# Antibody substitutions against cytochrome c oxidase assembly factor 5

The surface this antibody Fv covers on cytochrome c oxidase assembly factor 5, from Zoopagomycota, is mostly helical. It mixes exposed aromatic and aliphatic side chains with many basic residues and a few acidic ones.

Target: MPSCDGIRDEYIECLLRSECVFIKRHSVEECVKNKDLATLIPERCHMLRQSLFECKRGLLDMRKRMRGHVDDSSKWSEE

Starting Fv: VH: QITLKESGPTLVKPTQTLTLTCTVSGFSLTFDYVHWIRQPPGKALEWLGVISPDGNPYYNAAFMSRLTITKDNSKNQVVLTMNNMDPVDTATYYCARSSLTLYALDYWGQGTLVTVSS VL: DIQMTQSPSSLSASVGDRVTITCKASQDISNYVAWYQQKPGKAPKLLIYDASKRYTGVPDRFSGSGYGTDFTFTISSLQPEDIATYFCQQDYTGLLTFGQGTKLEIK

Co-folded model of the target and the binder:
């Protein structure tokens, strides 16, 4: 089964090692949601977040299409 | 202080359309997922759907034909629309958050009871 | 759809007892299971995620285990405030499914 776990684990580790979390002792949630604190997160972590998001979106999209749902095609044709 | 709160009508007549608004605070809709879940009185939780940070909705197949989830990121609002309501749709409706790294619903609204009756 | 079959549907136990609730998935879902506590009139609260990890602030008496299809939630020493309904939930597909719940009562 395709998995996003590798990217998820790498992103979490990147956040935990960041200046925001490791040095300034803020929580991961604070560092991610606060605009000022987000500047203390390496660009690599932001790139990993984007990769994780694309990975999860791919899983959601693939599973929806693979199920063959009976739907209103006018609502779903925009993909 | 992450919060979610459901608002909308508490009584709807059969065949009418239900519109509920989830107002969020303490997180960004461009960052996290917001789900809709309902619970008929005394019964199990039913997942209705989710809207992703990029605005793509995904629905439970059982409700897909009647259900629309949209959001407005700047207003911190997620909107559930459910067409053609029936008395069996009487339930408490919740909105809840999941994050990209936590595969669970860690924050829930208090819920709003919607009664569908003549 | 992935079904989560939860057992028992109701359970009565004494303070101090070890309580075990199980969920069985209709297919292999790795460890993508969460457990929730719901008290009457309240929204569910997350207790366990990734099958076995306690959420922040959750007491040590709550635990979870399992991988694949068979998952277990345990309260090691039941307390009076643990009266609630407990639900499992899968997130293997990103399309969520809940178990039907277990109502826990104190004798």
């Amino acid at each position: 089964m395709p998995s996003c776990d590798g990217i998820r684990d790498e992103y979490i580790e990147c956040l935990l090692r960041s200046e925001c979390v490791f040095i300034k002792r803020h929580s991961v949630e604070e560092c991610v949601k606060n605009k000022d604190l987000a500047t203390l997160i390496p660009e690599r972590c932001h790139m990993l977040r984007q990769s994780l998001f694309e990975c999860k979106r791919g899983l959601l999209d693939m599973r929806k299409r693979m199920r063959g749902h009976v739907d209103d095609s006018s609502k779903w044709s925009e993909e | 202080q992450i919060t979610l709160k459901e608002s909308g009508p508490t009584l709807v007549k059969p065949t009418q359309t239900l519109t509920l608004t989830c107002t969020v605070s303490g997180f960004s809709l461009t960052f996290d997922y917001v789900h809709w879940i309902r619970q008929p009185p005394g019964k199990a939780l039913e997942w209705l759907g989710v809207i992703s940070p990029d605005g793509n909705p995904y629905y439970n197949a059982a409700f897909m034909s009647r259900l629309t989830i949209t959001k407005d990121n700047s207003k911190n609002q997620v909107v559930l629309t459910m067409n053609n309501m029936d008395p069996v749709d009487t339930a408490t409706y919740y909105c809840a958050r999941s994050s990209l790294t936590l595969y669970a619903l860690d924050y829930w609204g208090q819920g709003t009871l919607v009664t569908v009756s003549s | 759809d992935i079904q989560m079959t939860q057992s028992p549907s109701s359970l009565s136990a004494s303070v101090g007892d070890r309580v075990t609730i199980t969920c069985k998935a209709s297919q292999d879902i790795s460890n993508y299971v969460a457990w929730y506590q719901q008290k009457p009139g309240k929204a569910p609260k997350l207790l366990i995620y990734d099958a076995s990890k306690r959420y922040t602030g959750v007491p040590d008496r709550f635990s979870g285990s399992g991988y694949g299809t068979d998952f277990t939630f345990t309260i090691s020493s039941l307390q009076p405030e643990d009266i609630a309904t407990y639900f499992c939930q899968q997130d293997y597909t990103g399309l969520l499914t809940f178990g039907q719940g277990t109502k826990l009562e104190i004798k």

All structures and binding changes here are computed, and none has been checked by experiment. Antibody residues are marked HC (heavy chain) or LC (light chain), and unmarked residues are the target's. Numbering is sequential along each chain. The parent is the best design so far.

## 1. HC Tyr58 to Trp

Changing HC Tyr58 to Trp, in CDR-H2, is predicted to weaken binding. Tyrosine lies against target Leu60 and Asp61 and hydrogen-bonds to the latter. Tryptophan rests on Arg57 and Leu60 in a shifted pose, so the larger ring probably fails to repay the lost bond. The parent stays.

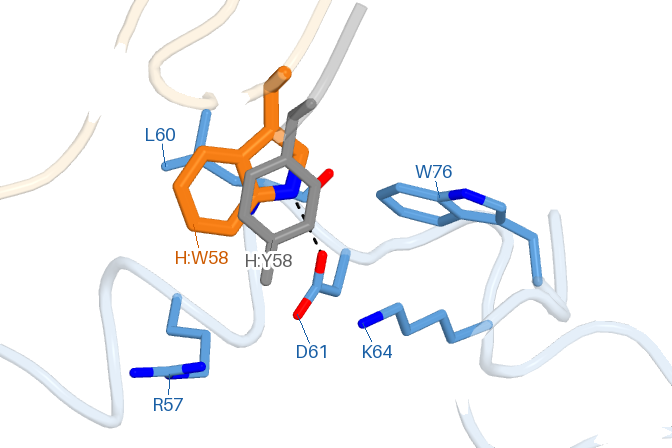
HC Tyr58 to Trp near Arg57, Leu60 and Asp61, with the old side chain gray, the new one orange and target residues blue. In every panel, a dashed line is a polar contact in that particular model; the description keeps to bonds found in a majority of the models.

## 2. HC Tyr103 to Ser

HC Tyr103 to Ser, in CDR-H3, comes out ahead in the prediction and becomes the parent. The ring leans on target Arg8, which serine only grazes. HC Thr101 loses its backbone hydrogen bond to Arg8 and LC Tyr92 leaves Met1, but HC Tyr58 reaches Lys64 and HC Ala61 reaches Arg67. Removing bulk may let the Fv settle better elsewhere.

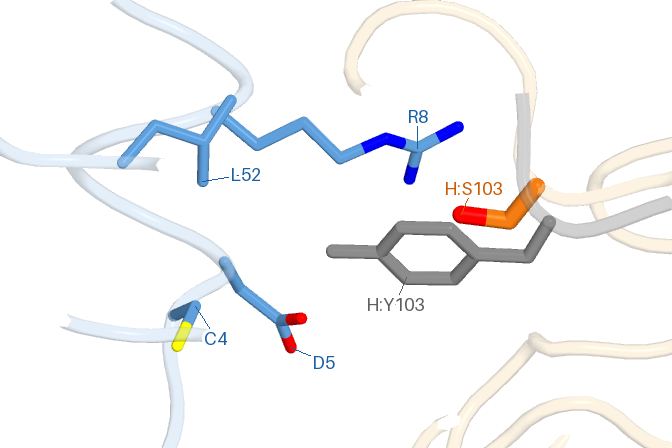
HC Tyr103 to Ser beside target Asp5, Arg8 and Leu52.

## 3. HC Tyr33 to Phe and HC Ser103 to Gly

Pairing HC Tyr33 to Phe with HC Ser103 to Gly is strongly disfavored by the calculation. Each removes a hydroxyl. The CDR-H1 ring keeps target Lys56 and adds Phe53, while glycine skims Lys56 instead of Arg8. The pose moves, undoing the Lys64 and Arg67 contacts and a salt bridge from HC Asp32 to Lys33. Neither substitution is kept.

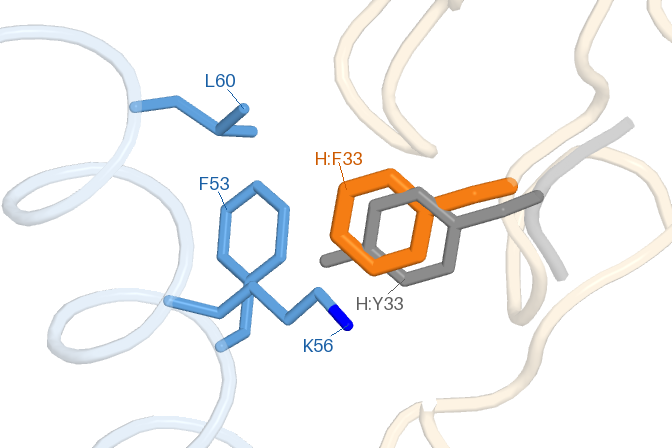
HC Tyr33 to Phe with target Phe53, Lys56 and Leu60.

## 4. HC Tyr58 to Trp and HC Leu100 to Phe

With HC Tyr58 to Trp and HC Leu100 to Phe, the candidate is predicted to bind far more weakly and is dropped. The parent's CDR-H3 leucine nestles among target Arg49, Leu52, Phe53 and Lys56. Phenylalanine might crowd that site, but no reliable pose emerges, and the tryptophan is already unfavorable alone.

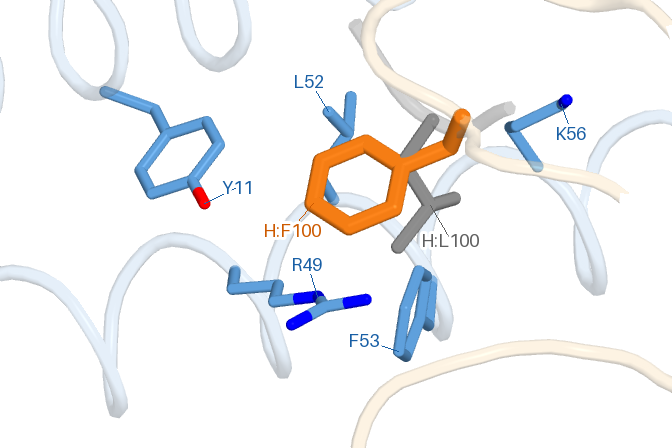
HC Leu100 to Phe among target Arg49, Leu52, Phe53 and Lys56.

## 5. HC Asp54 to Ile and LC Asp50 to Glu

HC Asp54 to Ile plus LC Asp50 to Glu scores far below the parent, which stays. These aspartates, in CDR-H2 and CDR-L2, form salt bridges with target Arg57 and Arg8 respectively. Isoleucine removes one charge and glutamate extends the other. Either could spoil the pairing, though the new pose is too uncertain to tell.

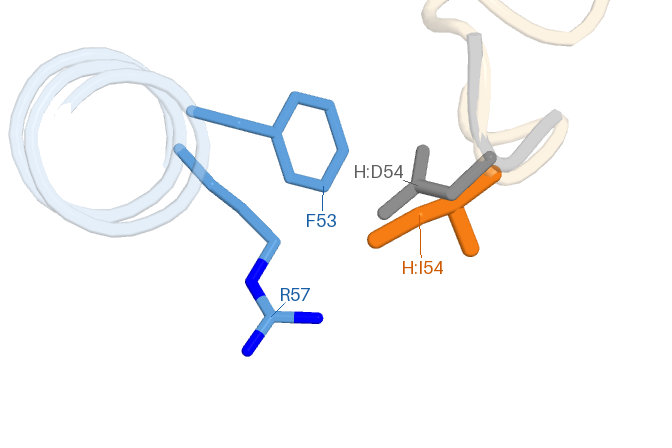
HC Asp54 to Ile, laid onto the parent's pose, by target Phe53 and Arg57.

## 6. LC Tyr32 to Arg and LC Thr93 to Met

Predicted binding is about unchanged by LC Tyr32 to Arg with LC Thr93 to Met, so neither carries forward. In CDR-L1, arginine turns a hydrogen bond to target Asp5 into a salt bridge but brings positive charge near Arg8. In CDR-L3, methionine trades Arg63 for Pro2, Leu59 and Met62. Losses elsewhere, including LC Leu95 against Leu60, may offset any gain.

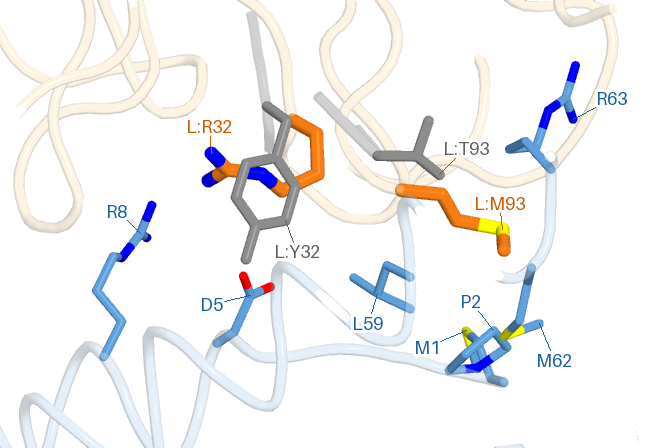
LC Tyr32 to Arg and LC Thr93 to Met near target Asp5, Arg8, Leu59 and Met62.

## 7. HC Gly26 to Met and LC Tyr32 to Arg

HC Gly26 to Met with LC Tyr32 to Arg scores level with the parent and is set aside. The CDR-H1 glycine brushes target Glu29, whereas methionine finds no lasting partner. Arginine again sits near Arg8, this time without bridging to Asp5. The contacts do not explain why this costs so little.

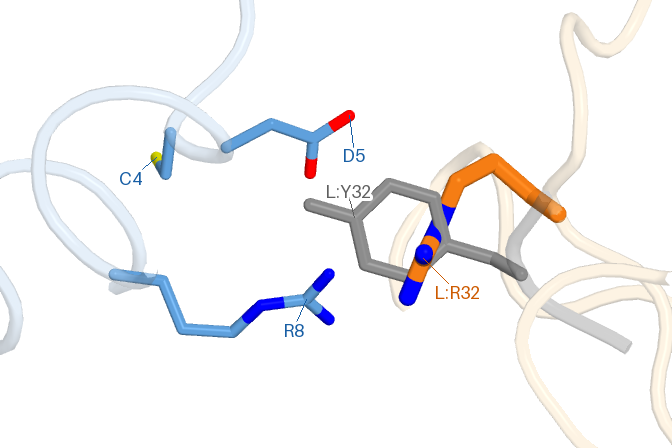
LC Tyr32 to Arg beside target Cys4, Asp5 and Arg8.

## 8. HC Phe31 to Asp and HC Ser99 to Ile

Combining HC Phe31 to Asp and HC Ser99 to Ile is favored by the calculation, giving a new parent. In CDR-H1, aspartate exchanges the ring's packing against target Val32 and Arg49 for contact with Lys33, keeping the backbone hydrogen bond to Arg49. In CDR-H3, serine grazes Lys56 and isoleucine grazes Glu29 and Lys33. An acid plausibly suits this basic neighborhood, but neither substitution is tested alone.

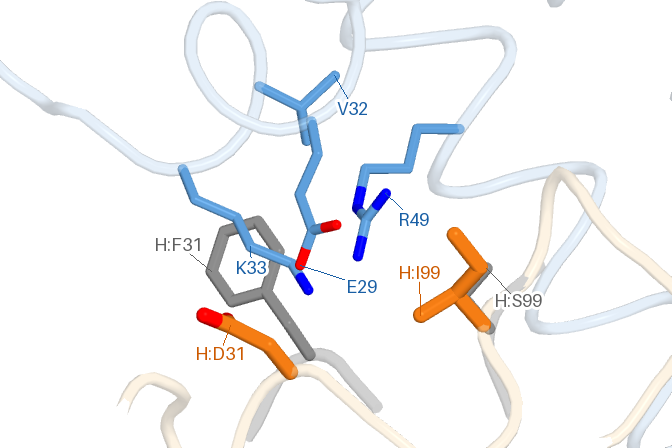
HC Phe31 to Asp and HC Ser99 to Ile with target Glu29, Val32, Lys33 and Arg49.

## 9. HC Arg97 to Glu and HC Leu100 to Val

Two CDR-H3 substitutions, HC Arg97 to Glu and HC Leu100 to Val, come out far behind in the prediction and are discarded. Reversing the charge moves a salt bridge from target Glu29 to Lys33. As the pose shifts, valine abandons Leu52 and Phe53 for Tyr11, Val28, Glu29 and Val32. Further salt bridges form, but apparently cannot replace the original fit.

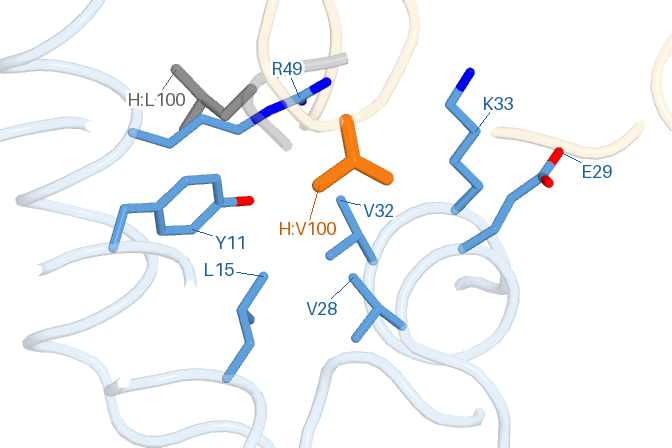
HC Leu100 to Val near target Tyr11, Val28, Glu29 and Val32, with the parent laid onto the new pose.

## 10. LC Tyr92 to Val and LC Leu95 to Ile

LC Tyr92 to Val and LC Leu95 to Ile, both in CDR-L3, roughly tie with the parent in the prediction and are not retained. Tyrosine and valine alike only skim target Met1 and Leu59, so there may be little to lose. Isoleucine keeps Arg63 but releases Leu60, while LC Asp1 gains a salt bridge to Arg63.

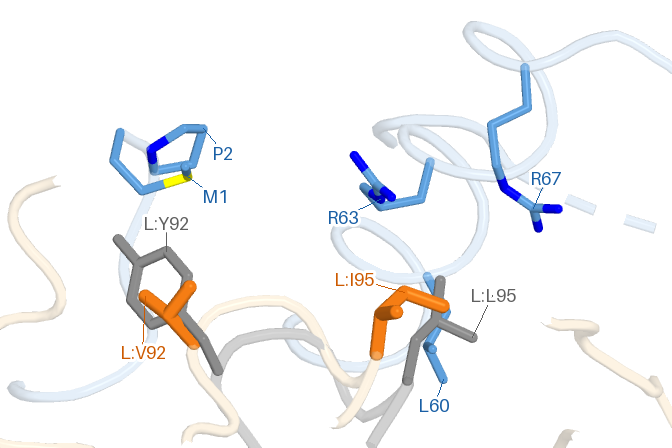
LC Tyr92 to Val and LC Leu95 to Ile by target Met1, Leu60 and Arg63.

## 11. HC Asp32 to Asn and LC Leu95 to Ile

The candidate carrying HC Asp32 to Asn and LC Leu95 to Ile scores far below the parent and is dropped. It has no dependable pose. The CDR-H1 aspartate, though close to target Glu29, makes a salt bridge with Lys33 that a neutral amide cannot. Since the isoleucine is tolerated in candidate 10, suspicion falls on asparagine, without proof.

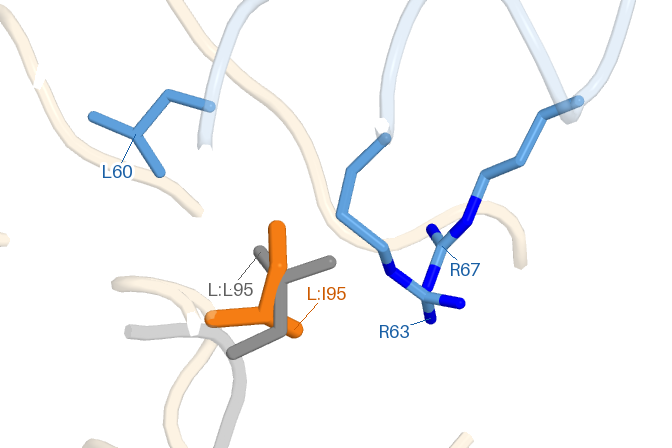
LC Leu95 to Ile with target Leu60, Arg63 and Arg67.

## 12. HC Tyr33 to His and LC Tyr92 to Phe

HC Tyr33 to His with LC Tyr92 to Phe is predicted to bind much more weakly, so the parent stands. Histidine still meets target Phe53 and Lys56, and phenylalanine remains peripheral, near Leu59. These small contact changes leave the large drop unexplained.

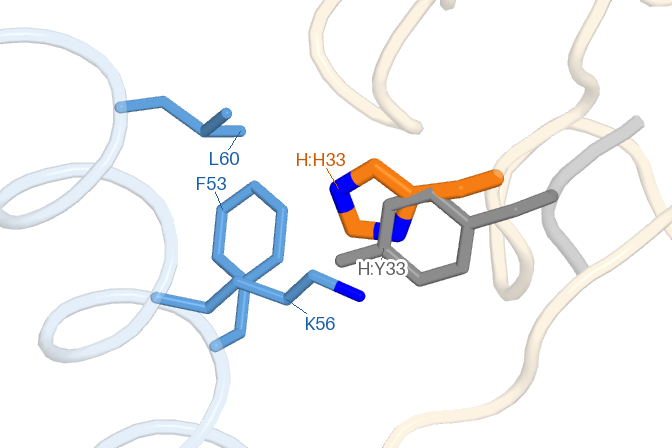
HC Tyr33 to His beside target Phe53, Lys56 and Leu60.

## 13. HC Pro53 to Ile and LC Ser30 to Lys

Together, HC Pro53 to Ile and LC Ser30 to Lys are heavily disfavored by the calculation and go no further. Isoleucine touches target Phe53 as proline does, but may reshape CDR-H2. In CDR-L1, lysine forfeits serine's hydrogen bond to Asp5 and scarcely reaches Ser3. The pose shifts, and either change could be responsible.

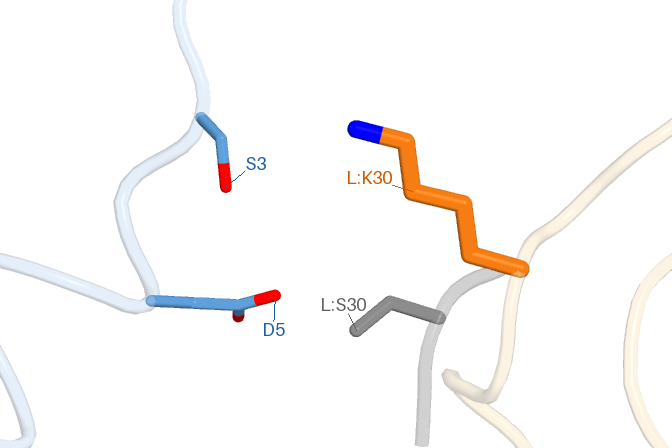
LC Ser30 to Lys near target Ser3 and Asp5.

## 14. HC Tyr58 to Val and HC Arg97 to Asp

HC Tyr58 to Val plus HC Arg97 to Asp falls far behind in the prediction and is rejected. Without a trustworthy pose, the parent offers the only clues. Valine cannot reproduce tyrosine's hydrogen bond to target Asp61, and aspartate would face Glu29 with like charge instead of a salt bridge.

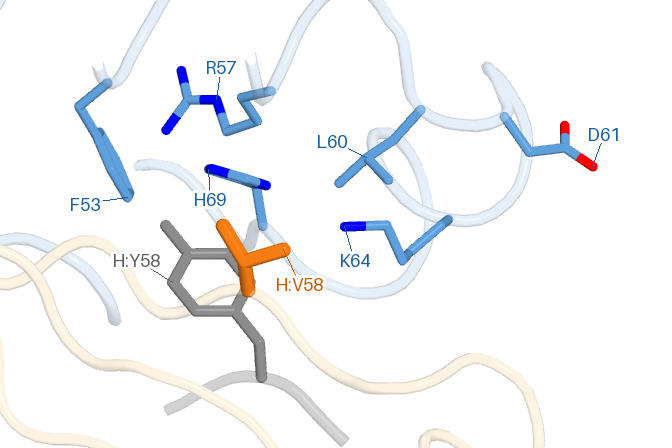
HC Tyr58 to Val with target Leu60, Asp61 and Lys64.

## 15. HC Ser52 to Leu and LC Tyr32 to Lys

With HC Ser52 to Leu and LC Tyr32 to Lys, the Fv is predicted to bind more tightly and becomes the parent. The CDR-H2 serine has no stable contact, whereas leucine covers target Phe53, Arg57 and Leu60. Lysine replaces tyrosine's hydrogen bond to Asp5 with a salt bridge, despite nearby Arg8.

The pose adjusts, adding a backbone hydrogen bond between HC Leu100 and Lys56. Extra hydrophobic burial is an attractive explanation, since a similar Asp5 bridge brings no net gain in candidate 6, but the credit belongs to the pair.

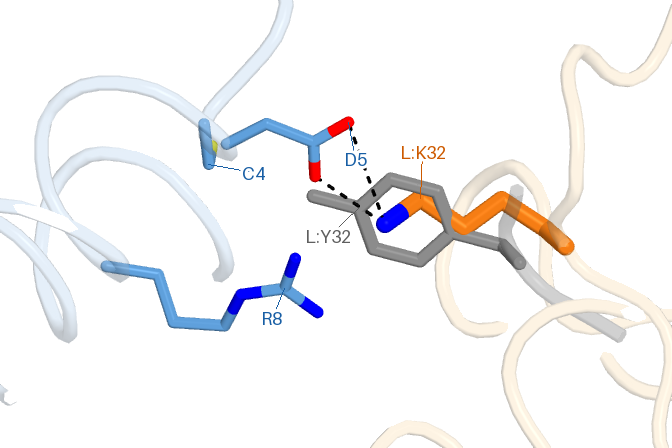
LC Tyr32 to Lys beside target Cys4, Asp5 and Arg8.

## 16. LC Leu95 to Phe

LC Leu95 to Phe scores about the same as the parent, which is retained. The ring keeps leucine's contacts with target Leu60 and Arg63 and adds Lys64 and Arg67. Touching these flexible, charged side chains may be worth little.

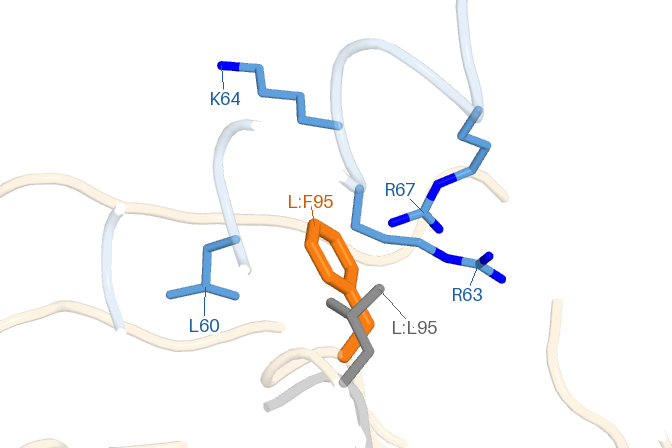
LC Leu95 to Phe among target Leu60, Arg63, Lys64 and Arg67.

## What this target wants from a binder

Candidate 15 is the best overall and is predicted to bind far more tightly than the start, with a confidently modelled interface. It carries HC Phe31 to Asp, HC Ser52 to Leu, HC Ser99 to Ile, HC Tyr103 to Ser and LC Tyr32 to Lys.

Final Fv: VH: QITLKESGPTLVKPTQTLTLTCTVSGFSLTDDYVHWIRQPPGKALEWLGVILPDGNPYYNAAFMSRLTITKDNSKNQVVLTMNNMDPVDTATYYCARSILTLSALDYWGQGTLVTVSS VL: DIQMTQSPSSLSASVGDRVTITCKASQDISNKVAWYQQKPGKAPKLLIYDASKRYTGVPDRFSGSGYGTDFTFTISSLQPEDIATYFCQQDYTGLLTFGQGTKLEIK

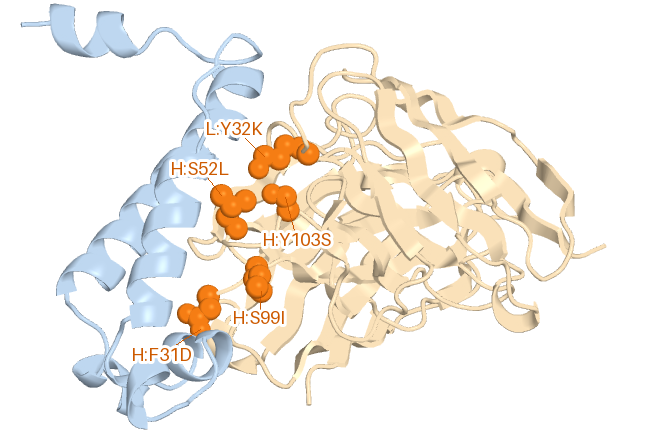
The final complex, with the target pale blue, the Fv pale orange and side chains that differ from the start as orange spheres.

The predictions favor nonpolar cover over target Leu52, Phe53 and Leu60, supplied by HC Leu52, HC Pro53, HC Leu100 and two rings, HC Tyr33 and HC Tyr58, the latter also hydrogen-bonding to Asp61. Around that core they favor matched charges: HC Asp54 with Arg57, HC Arg97 with Glu29, LC Asp50 with Arg8 and possibly LC Lys32 with Asp5. Acidic CDR-H1 residues appear to suit the Lys33 region, and serine is preferred to tyrosine at HC position 103.

The calculations argue against replacing the core tyrosines, HC Pro53 or HC Leu100, or disturbing established salt bridges, although most of that evidence comes from paired substitutions. CDR-L3 tolerates several changes, but extra bulk there brings no predicted benefit.